The target is a helix-turn-helix transcriptional regulator from Methylobacterium, possibly a single domain of the full protein. The site centres on its strands, together with neighbouring loops and helices, and the binder is a nanobody (VHH).

Target sequence: MDIELAARQLEALGNPTRLKVYRALAGAGREGLPVGELQRRVGIPASTLSHHLRRLIETGLAVQERQATTLLSRAVQPAMRSLVAFLAEGCGVD

Starting nanobody sequence: QVQLVESGGGLVQAGGSLRLSCAASGFTSGYPYMGWYRQAPGKEREFVAAINRLDGRTYYADSVKGRFTISRDNAKNTVYLQMNSLKPEDTAVYYCAVAKILDKYDVGSVDYWGQGTQVTVSS

Predicted complex (target, then binder):
């Protein structure tokens, strides 16, 4: 894992609202959430949610795809596992 | 500032196979979807296949499922499209594409296009 990417991902997660958005996506599992459902779970305006999602997408922590008329967002689980492993390297935690 | 270089197109007889390659260079961070669209003469550009380079999920148009396989080599920033059991209706210019968001029905969602490579399937 590249330290520059890890730093960007940590910076993206270092916002309380954006962390809440990420955790809602991660808890929804592999299929993710429609943007409307994500908005309801986090309790923020649509434009604010769009801003936070963009920041997560730019760092590879989340992705979006359209299925028919529904825009789905999901957490990228391999990216989070890599970040956690990078941070824990040398710490003795398993 | 992404550049996409396609290769592997050509002429093949029906039932044959071709393998397309697309190598990406430049700044590709934030563009997890990479794949292929095609355009036959007189028709609109249509989705063929894509792969999410971060988690390896693949997506196919119904017309190519079971015949085409998309794969990736992240070390080379390259995706491959293995096209088997080719039919004359697969004849088109094939365009490599990268995107932040996959929207199979909206070519405007594609952020960068390759120059295209011709695939011709003779009967």
């Amino acid at each position: 894992m590249d330290i520059e990417l890890a730093a960007r991902q940590l910076e993206a997660l270092g916002n309380p609202t954006r962390l809440k958005v990420y955790r809602a996506l991660a808890g929804a599992g592999r299929e993710g959430l429609p943007v409307g459902e994500l908005q309801r779970r986090v309790g923020i305006p649509a434009s604010t949610l769009s801003h936070h999602l963009r920041r997560l997408i730019e760092t590879g922590l989340a992705v979006q795809e359209r299925q028919a008329t529904t825009l789905l967002s999901r957490a990228v689980q391999p990216a989070m596992r890599s970040l956690v492993a990078f941070l824990a390297e040398g710490c003795g935690v398993d | 500032q992404v550049q996409l270089v396609e290769s592997g197109g050509g002429l093949v007889q029906a039932g044959g196979s071709l393998r397309l390659s697309c190598a990406a260079s430049g700044f590709t961070s934030g563009y997890p979807y990479m794949g292929w669209y095609r355009q036959a003469p007189g028709k609109e550009r249509e989705f063929v296949a894509a792969i999410n380079r971060l988690d390896g999920r693949t997506y196919y148009a119904d017309s190519v499922k079971g015949r085409f396989t998309i794969s990736r080599d992240n070390a080379k920033n390259t995706v491959y499209l293995q096209m088997n059991s080719l039919k004359p209706e697969d004849t088109a210019v094939y365009y490599c594409a990268v995107a932040k968001i996959l929207d199979k029905y909206d070519v405007g969602s594609v952020d960068y296009w390759g120059q295209g490579t011709q695939v011709t399937v003779s009967s």

Residues are numbered sequentially along each chain, not by an antibody scheme. Every structure and binding outcome here is computed, and none is measured. Each step makes one mutation in the nanobody and is compared with the current lead, initially the starting design.

Step 1 is Y59K in CDR2, where the tyrosine packs on target E65 and hydrogen-bonds to both E65 and R74. Predicted affinity falls relative to the current lead, and the mutation is dropped. The variant has no reliable modelled pose. Lysine could pair with E65, but it probably cannot replace the ring and hydroxyl, and it brings positive charge near R74.

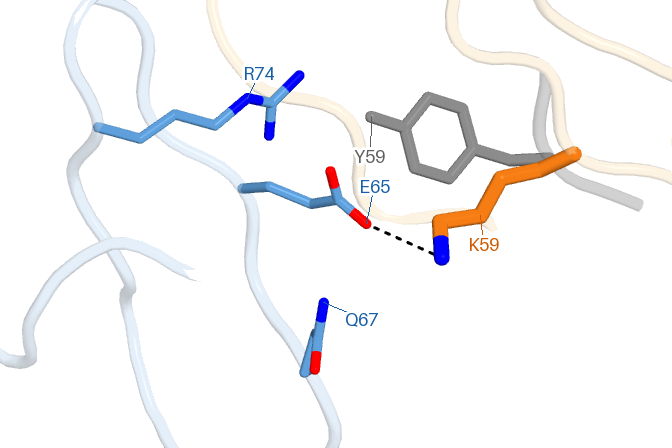
Y59K beside target E65, Q67 and R74, with the old side chain in gray, the new one in orange and target residues in blue. Each close-up shows one of several predicted models, with close polar atoms joined by dashes; the text counts only contacts that most of the models share.

Step 2, L54Y, replaces a CDR2 leucine that rests against target G60 and V76. The variant is predicted to underperform the current lead and is set aside. Its placement on the target is uncertain, perhaps because a spot that accommodates leucine is too tight for a long, rigid ring.

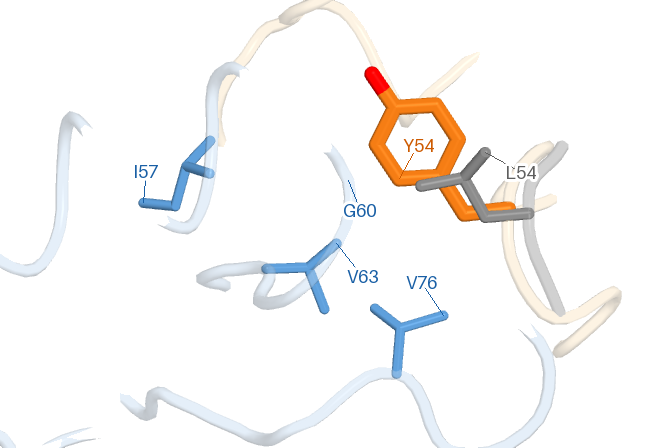
L54Y with target I57, G60, V63 and V76.

Step 3 is Y33R in CDR1. The tyrosine lies against target V63 and Q64 and hydrogen-bonds to E65 and the Q64 backbone. With Y33R, the modelled complex seems more loosely bound, so tyrosine stays. No dependable pose emerges, and a flexible, charged arginine may be a poor substitute for a ring that holds its hydroxyl against the strand.

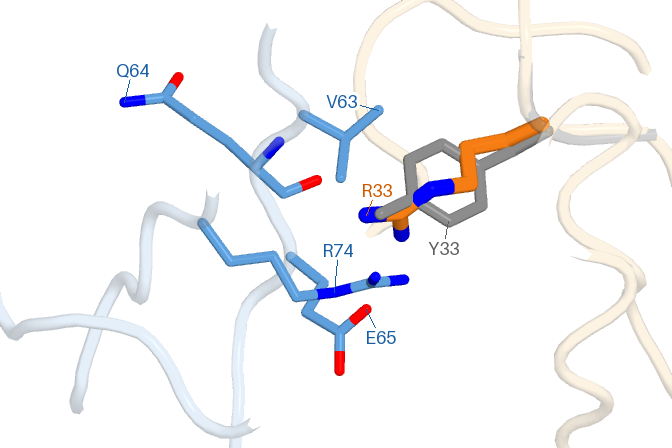
Y33R, laid onto the earlier design's pose, with target V63, Q64, E65 and R74.

Step 4, D103Q, alters a CDR3 aspartate that packs on target R66 and forms a salt bridge with it. Predicted affinity rises, and the variant becomes the current lead. Glutamine keeps the packing and hydrogen-bonds to R66. Meanwhile, binder I101 gains packing on target E65, and binder Y33 loses its V63 contact and its hydrogen bond to E65. The salt bridge appears dispensable, and a neutral side chain may let the loop settle better near the acidic E65.

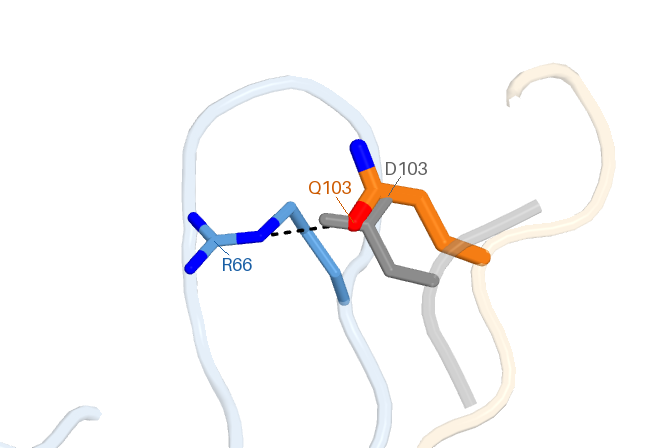
D103Q with target R66.

Step 5 is L102F, also in CDR3, where leucine engages the target through a backbone-to-backbone hydrogen bond with R66. The variant is expected to outbind the current lead and replaces it. Phenylalanine preserves that bond and adds packing on target E65, so its broad ring probably covers surface that leucine leaves unused.

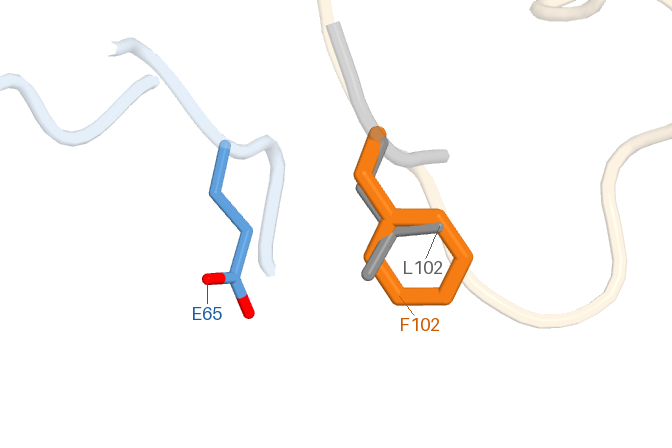
L102F with target E65.

Step 6, N52Y, changes a CDR2 asparagine that only grazes target V63 and R74. The complex seems far more loosely bound in the prediction, and N52 is retained. The variant cannot be placed with confidence. Light contact need not mean spare room, and tyrosine may crowd the interface.

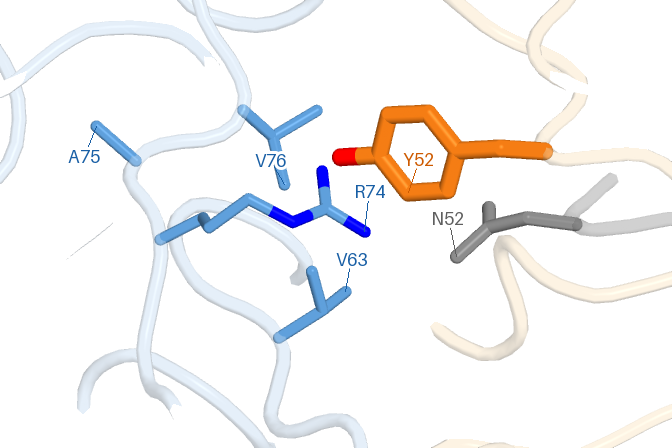
N52Y with target V63, R74, A75 and V76.

Step 7 is S29H, at a CDR1 serine with no consistent target contact. Computed affinity stays about level, and the current lead is unchanged. Histidine reaches target L5 in a helix, but this added packing brings no evident benefit.

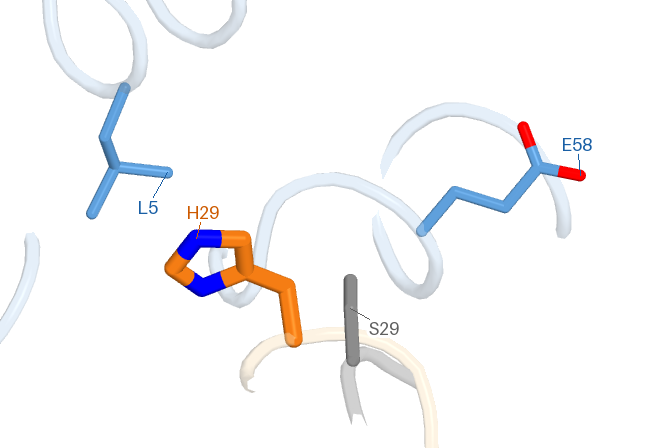
S29H with target L5 and E58.

Step 8, F102A, removes the ring that packs on target E65, at the residue whose backbone bonds to R66. The variant is predicted to underperform the current lead by a wide margin and is discarded. No reliable pose is found. Alanine can still form backbone hydrogen bonds, so the order of phenylalanine, then leucine, then alanine suggests that side-chain bulk matters here.

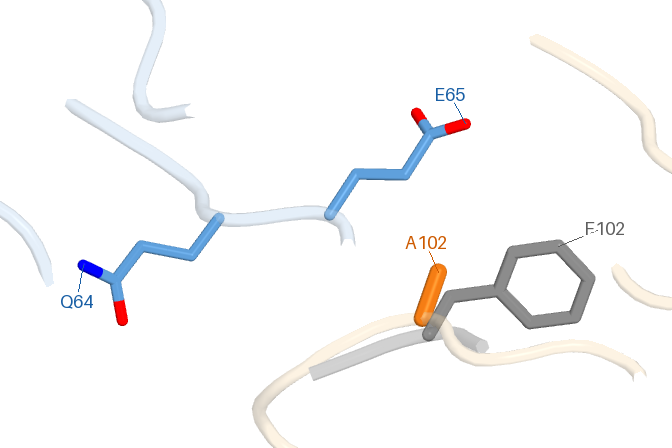
F102A with target Q64 and E65.

Step 9 is K100T, at a CDR3 lysine that just brushes target Q64. The predicted complex seems more loosely bound, so lysine is kept. Threonine makes the same faint contact, which leaves the decline unexplained by the interface.

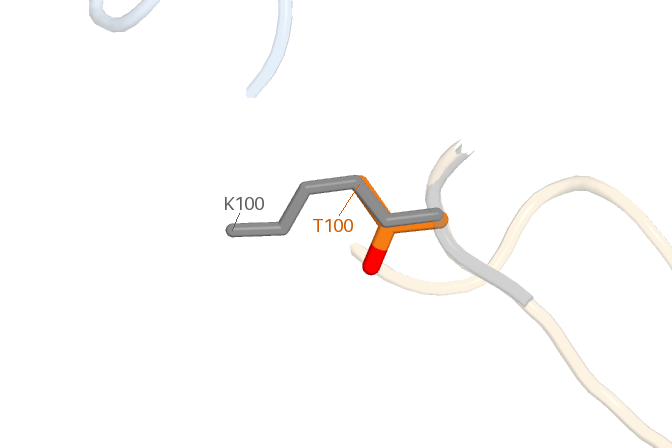
K100T, with no target residue close enough to be drawn.

Step 10, S29P, returns to the CDR1 serine that lacks a steady partner on the target. Predicted affinity rises, and the mutation enters the current lead. Proline packs on target T59 in a helix. Since histidine's contact with L5 makes little difference, the benefit may come from this particular fit or from proline stiffening the loop.

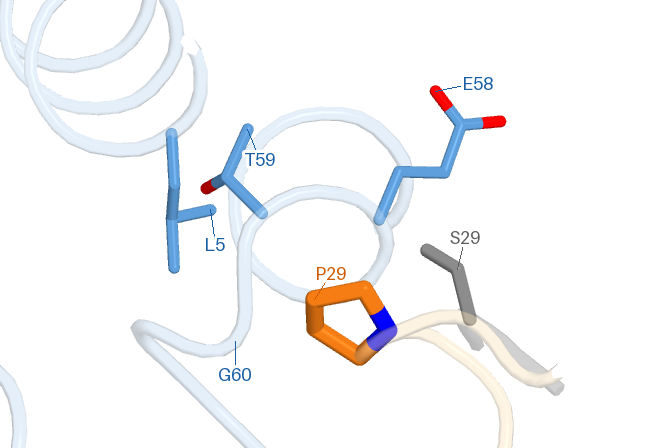
S29P with target L5, E58, T59 and G60.

Step 11 is P29D, which exchanges the proline on target T59 for an acidic residue. The variant is expected to bind much more weakly than the current lead, and proline stays. Aspartate holds no lasting contact. It likely sacrifices both packing and rigidity, and its charge may be unwelcome near target E58.

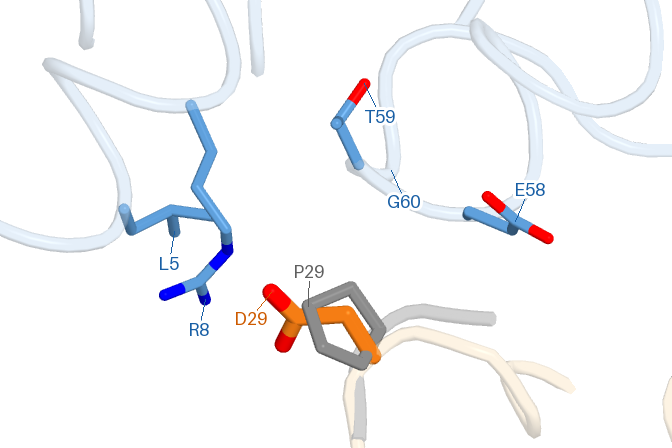
P29D with target L5, R8, E58, T59 and G60.

Step 12, V107P, alters a CDR3 valine that has no stable contact with the target. The modelled complex seems about as tightly bound, and the mutation is not carried forward. Proline also stays clear of the target, while binder K100 gains packing on target I57 to no apparent advantage.

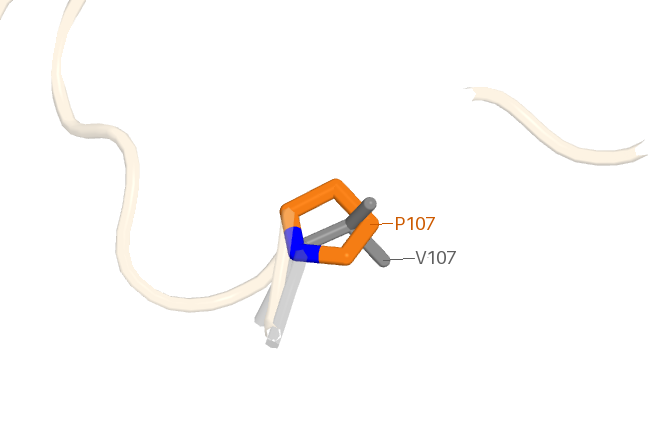
V107P, with no target residue near enough to be shown.

Step 13 is R57E in CDR2. The arginine hydrogen-bonds to the backbone of target R30 and packs on R74, despite lying close to the positive charges of both. Predicted affinity falls sharply, and arginine is retained. Glutamate does form a salt bridge with R30, and binder I101 gains contact with target L71, but the backbone bond and R74 packing disappear. Those interactions seem to be worth more than complementary charge.

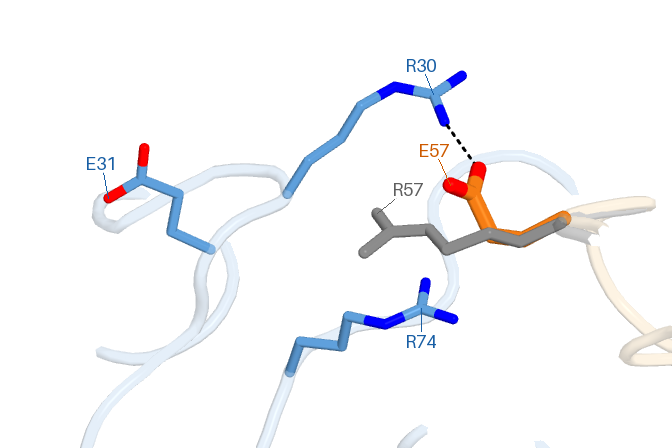
R57E with target R30, E31 and R74.

Step 14, I101T, replaces the CDR3 isoleucine that lies against target Q64 and E65. The variant is predicted to fall far short of the current lead and is dropped. Threonine keeps the Q64 contact but loses E65. Although similarly branched, it is smaller and more polar, and probably covers the strand less well.

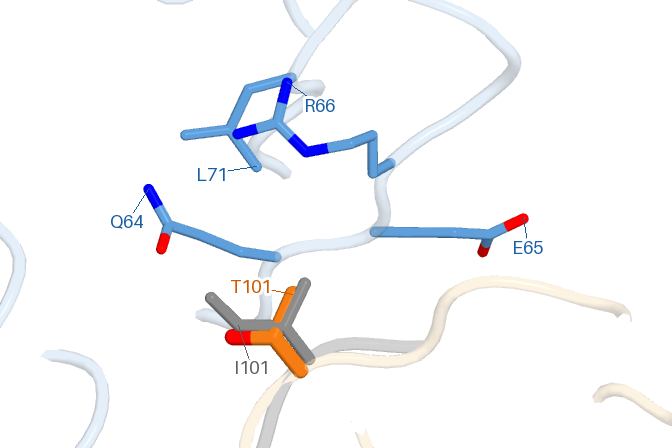
I101T with target Q64, E65, R66 and L71.

Step 15 is Y33F, which removes the hydroxyl from a CDR1 tyrosine that now packs on target Q64 and hydrogen-bonds to its backbone. The computed complex seems much more loosely bound, so Y33 remains. Phenylalanine only skims Q64 and E65, suggesting that the hydrogen bond seats the ring. Together with Y33R, this points to a need for both ring and hydroxyl.

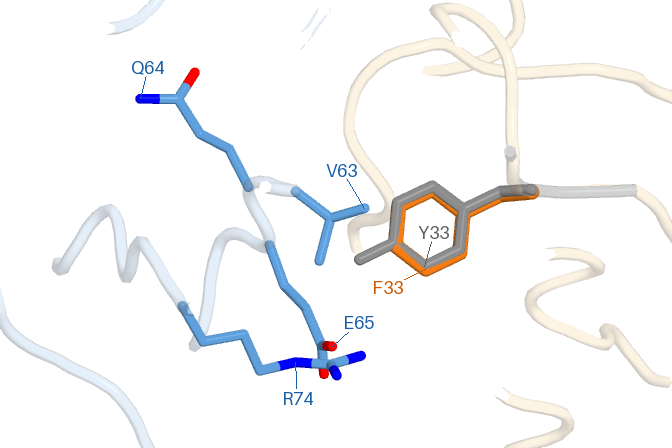
Y33F with target V63, Q64, E65 and R74.

Step 16, P32I, changes the CDR1 proline that sits against target V63. Predicted affinity drops steeply, and the current lead stands. The variant's pose is unresolved. Isoleucine is also nonpolar, so proline's compact shape or its constraint on the backbone may be what counts.

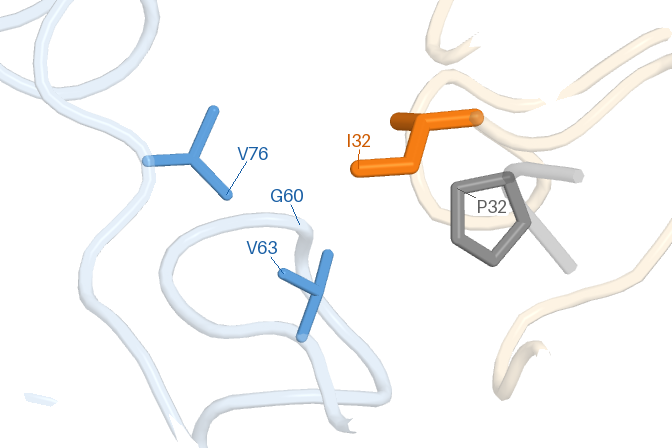
P32I with target G60, V63 and V76.

Step 17 is M34R, at a CDR1 methionine without a persistent target contact. The variant is predicted to outbind the current lead and takes its place. Arginine has no steady partner on the target either, so the contacts do not explain the gain. An indirect effect on the loop is possible.

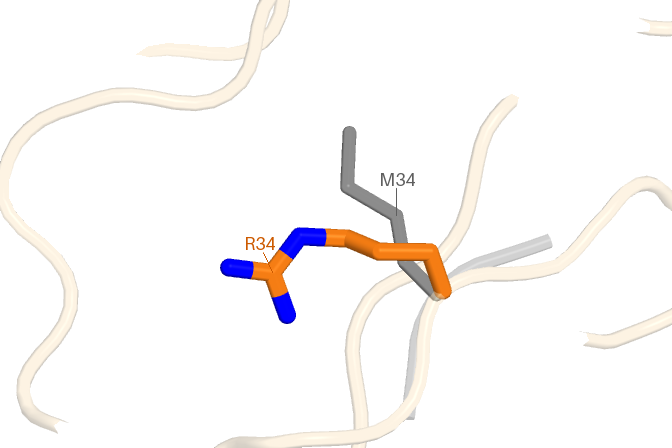
M34R, with no target residue close enough to appear.

Step 18, I101N, revisits the isoleucine packed on target Q64 and E65. The modelled complex seems far more loosely bound, and isoleucine is kept. Asparagine makes only a glancing contact with Q64. Elsewhere, binder Y33 loses its packing on target Q64, binder L54 its packing on V76, and binder Y59 its hydrogen bond to R74. As with threonine, a smaller polar residue seems inadequate, and here the disturbance spreads to the other loops.

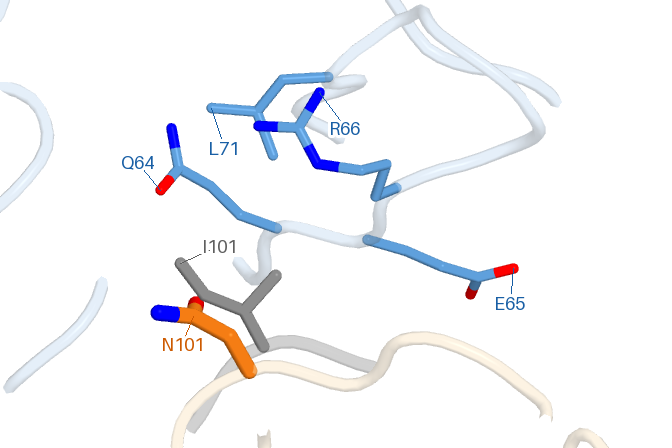
I101N with target Q64, E65, R66 and L71.

The best design overall is S29P/M34R/L102F/D103Q. It is predicted to bind far better than the starting nanobody, and its interface is modelled with confidence.

Final nanobody sequence: QVQLVESGGGLVQAGGSLRLSCAASGFTPGYPYRGWYRQAPGKEREFVAAINRLDGRTYYADSVKGRFTISRDNAKNTVYLQMNSLKPEDTAVYYCAVAKIFQKYDVGSVDYWGQGTQVTVSS

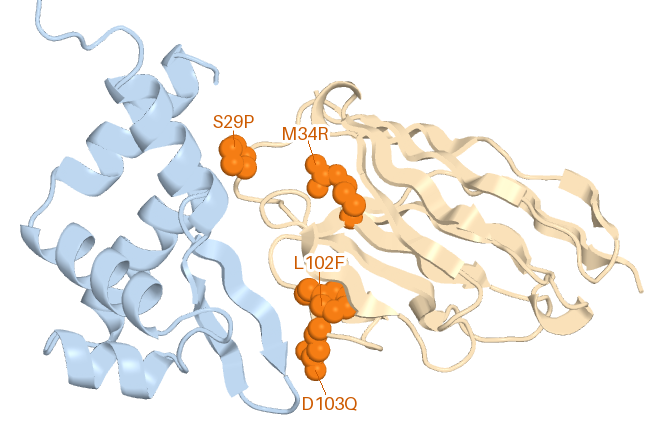
The whole final complex, with the target in pale blue, the binder in pale orange and the side chains that differ from the start as orange spheres.

The predictions favor a binder that covers the target strand from V63 to R66 and hydrogen-bonds to its backbone. On the nanobody, this calls for proline at 32 against V63, tyrosine at 33 against Q64, nonpolar isoleucine at 101 across Q64 and E65, and a large ring at 102, which packs on E65 while its backbone bonds to R66. Neutral glutamine at 103 is preferred to aspartate and still packs on R66 in the final model.

Around target R74, the models favor binder Y59, which also bonds to E65, and binder R57, which also bonds to the R30 backbone. Binder D55 forms a salt bridge with R74 and packs on P78, though no substitution tests it. Leucine suits binder position 54 against target G60 and V76, and proline suits 29 against T59. Binder R34 and K100 are preferred for reasons the contacts do not reveal.

The predictions argue against tyrosine at 52 or 54, replacing the tyrosines at 33 and 59, isoleucine at 32, smaller side chains at 101 or 102, and acidic residues at 29 or 57. On this target, close packing and backbone hydrogen bonds appear to be better guides than charge pairing alone.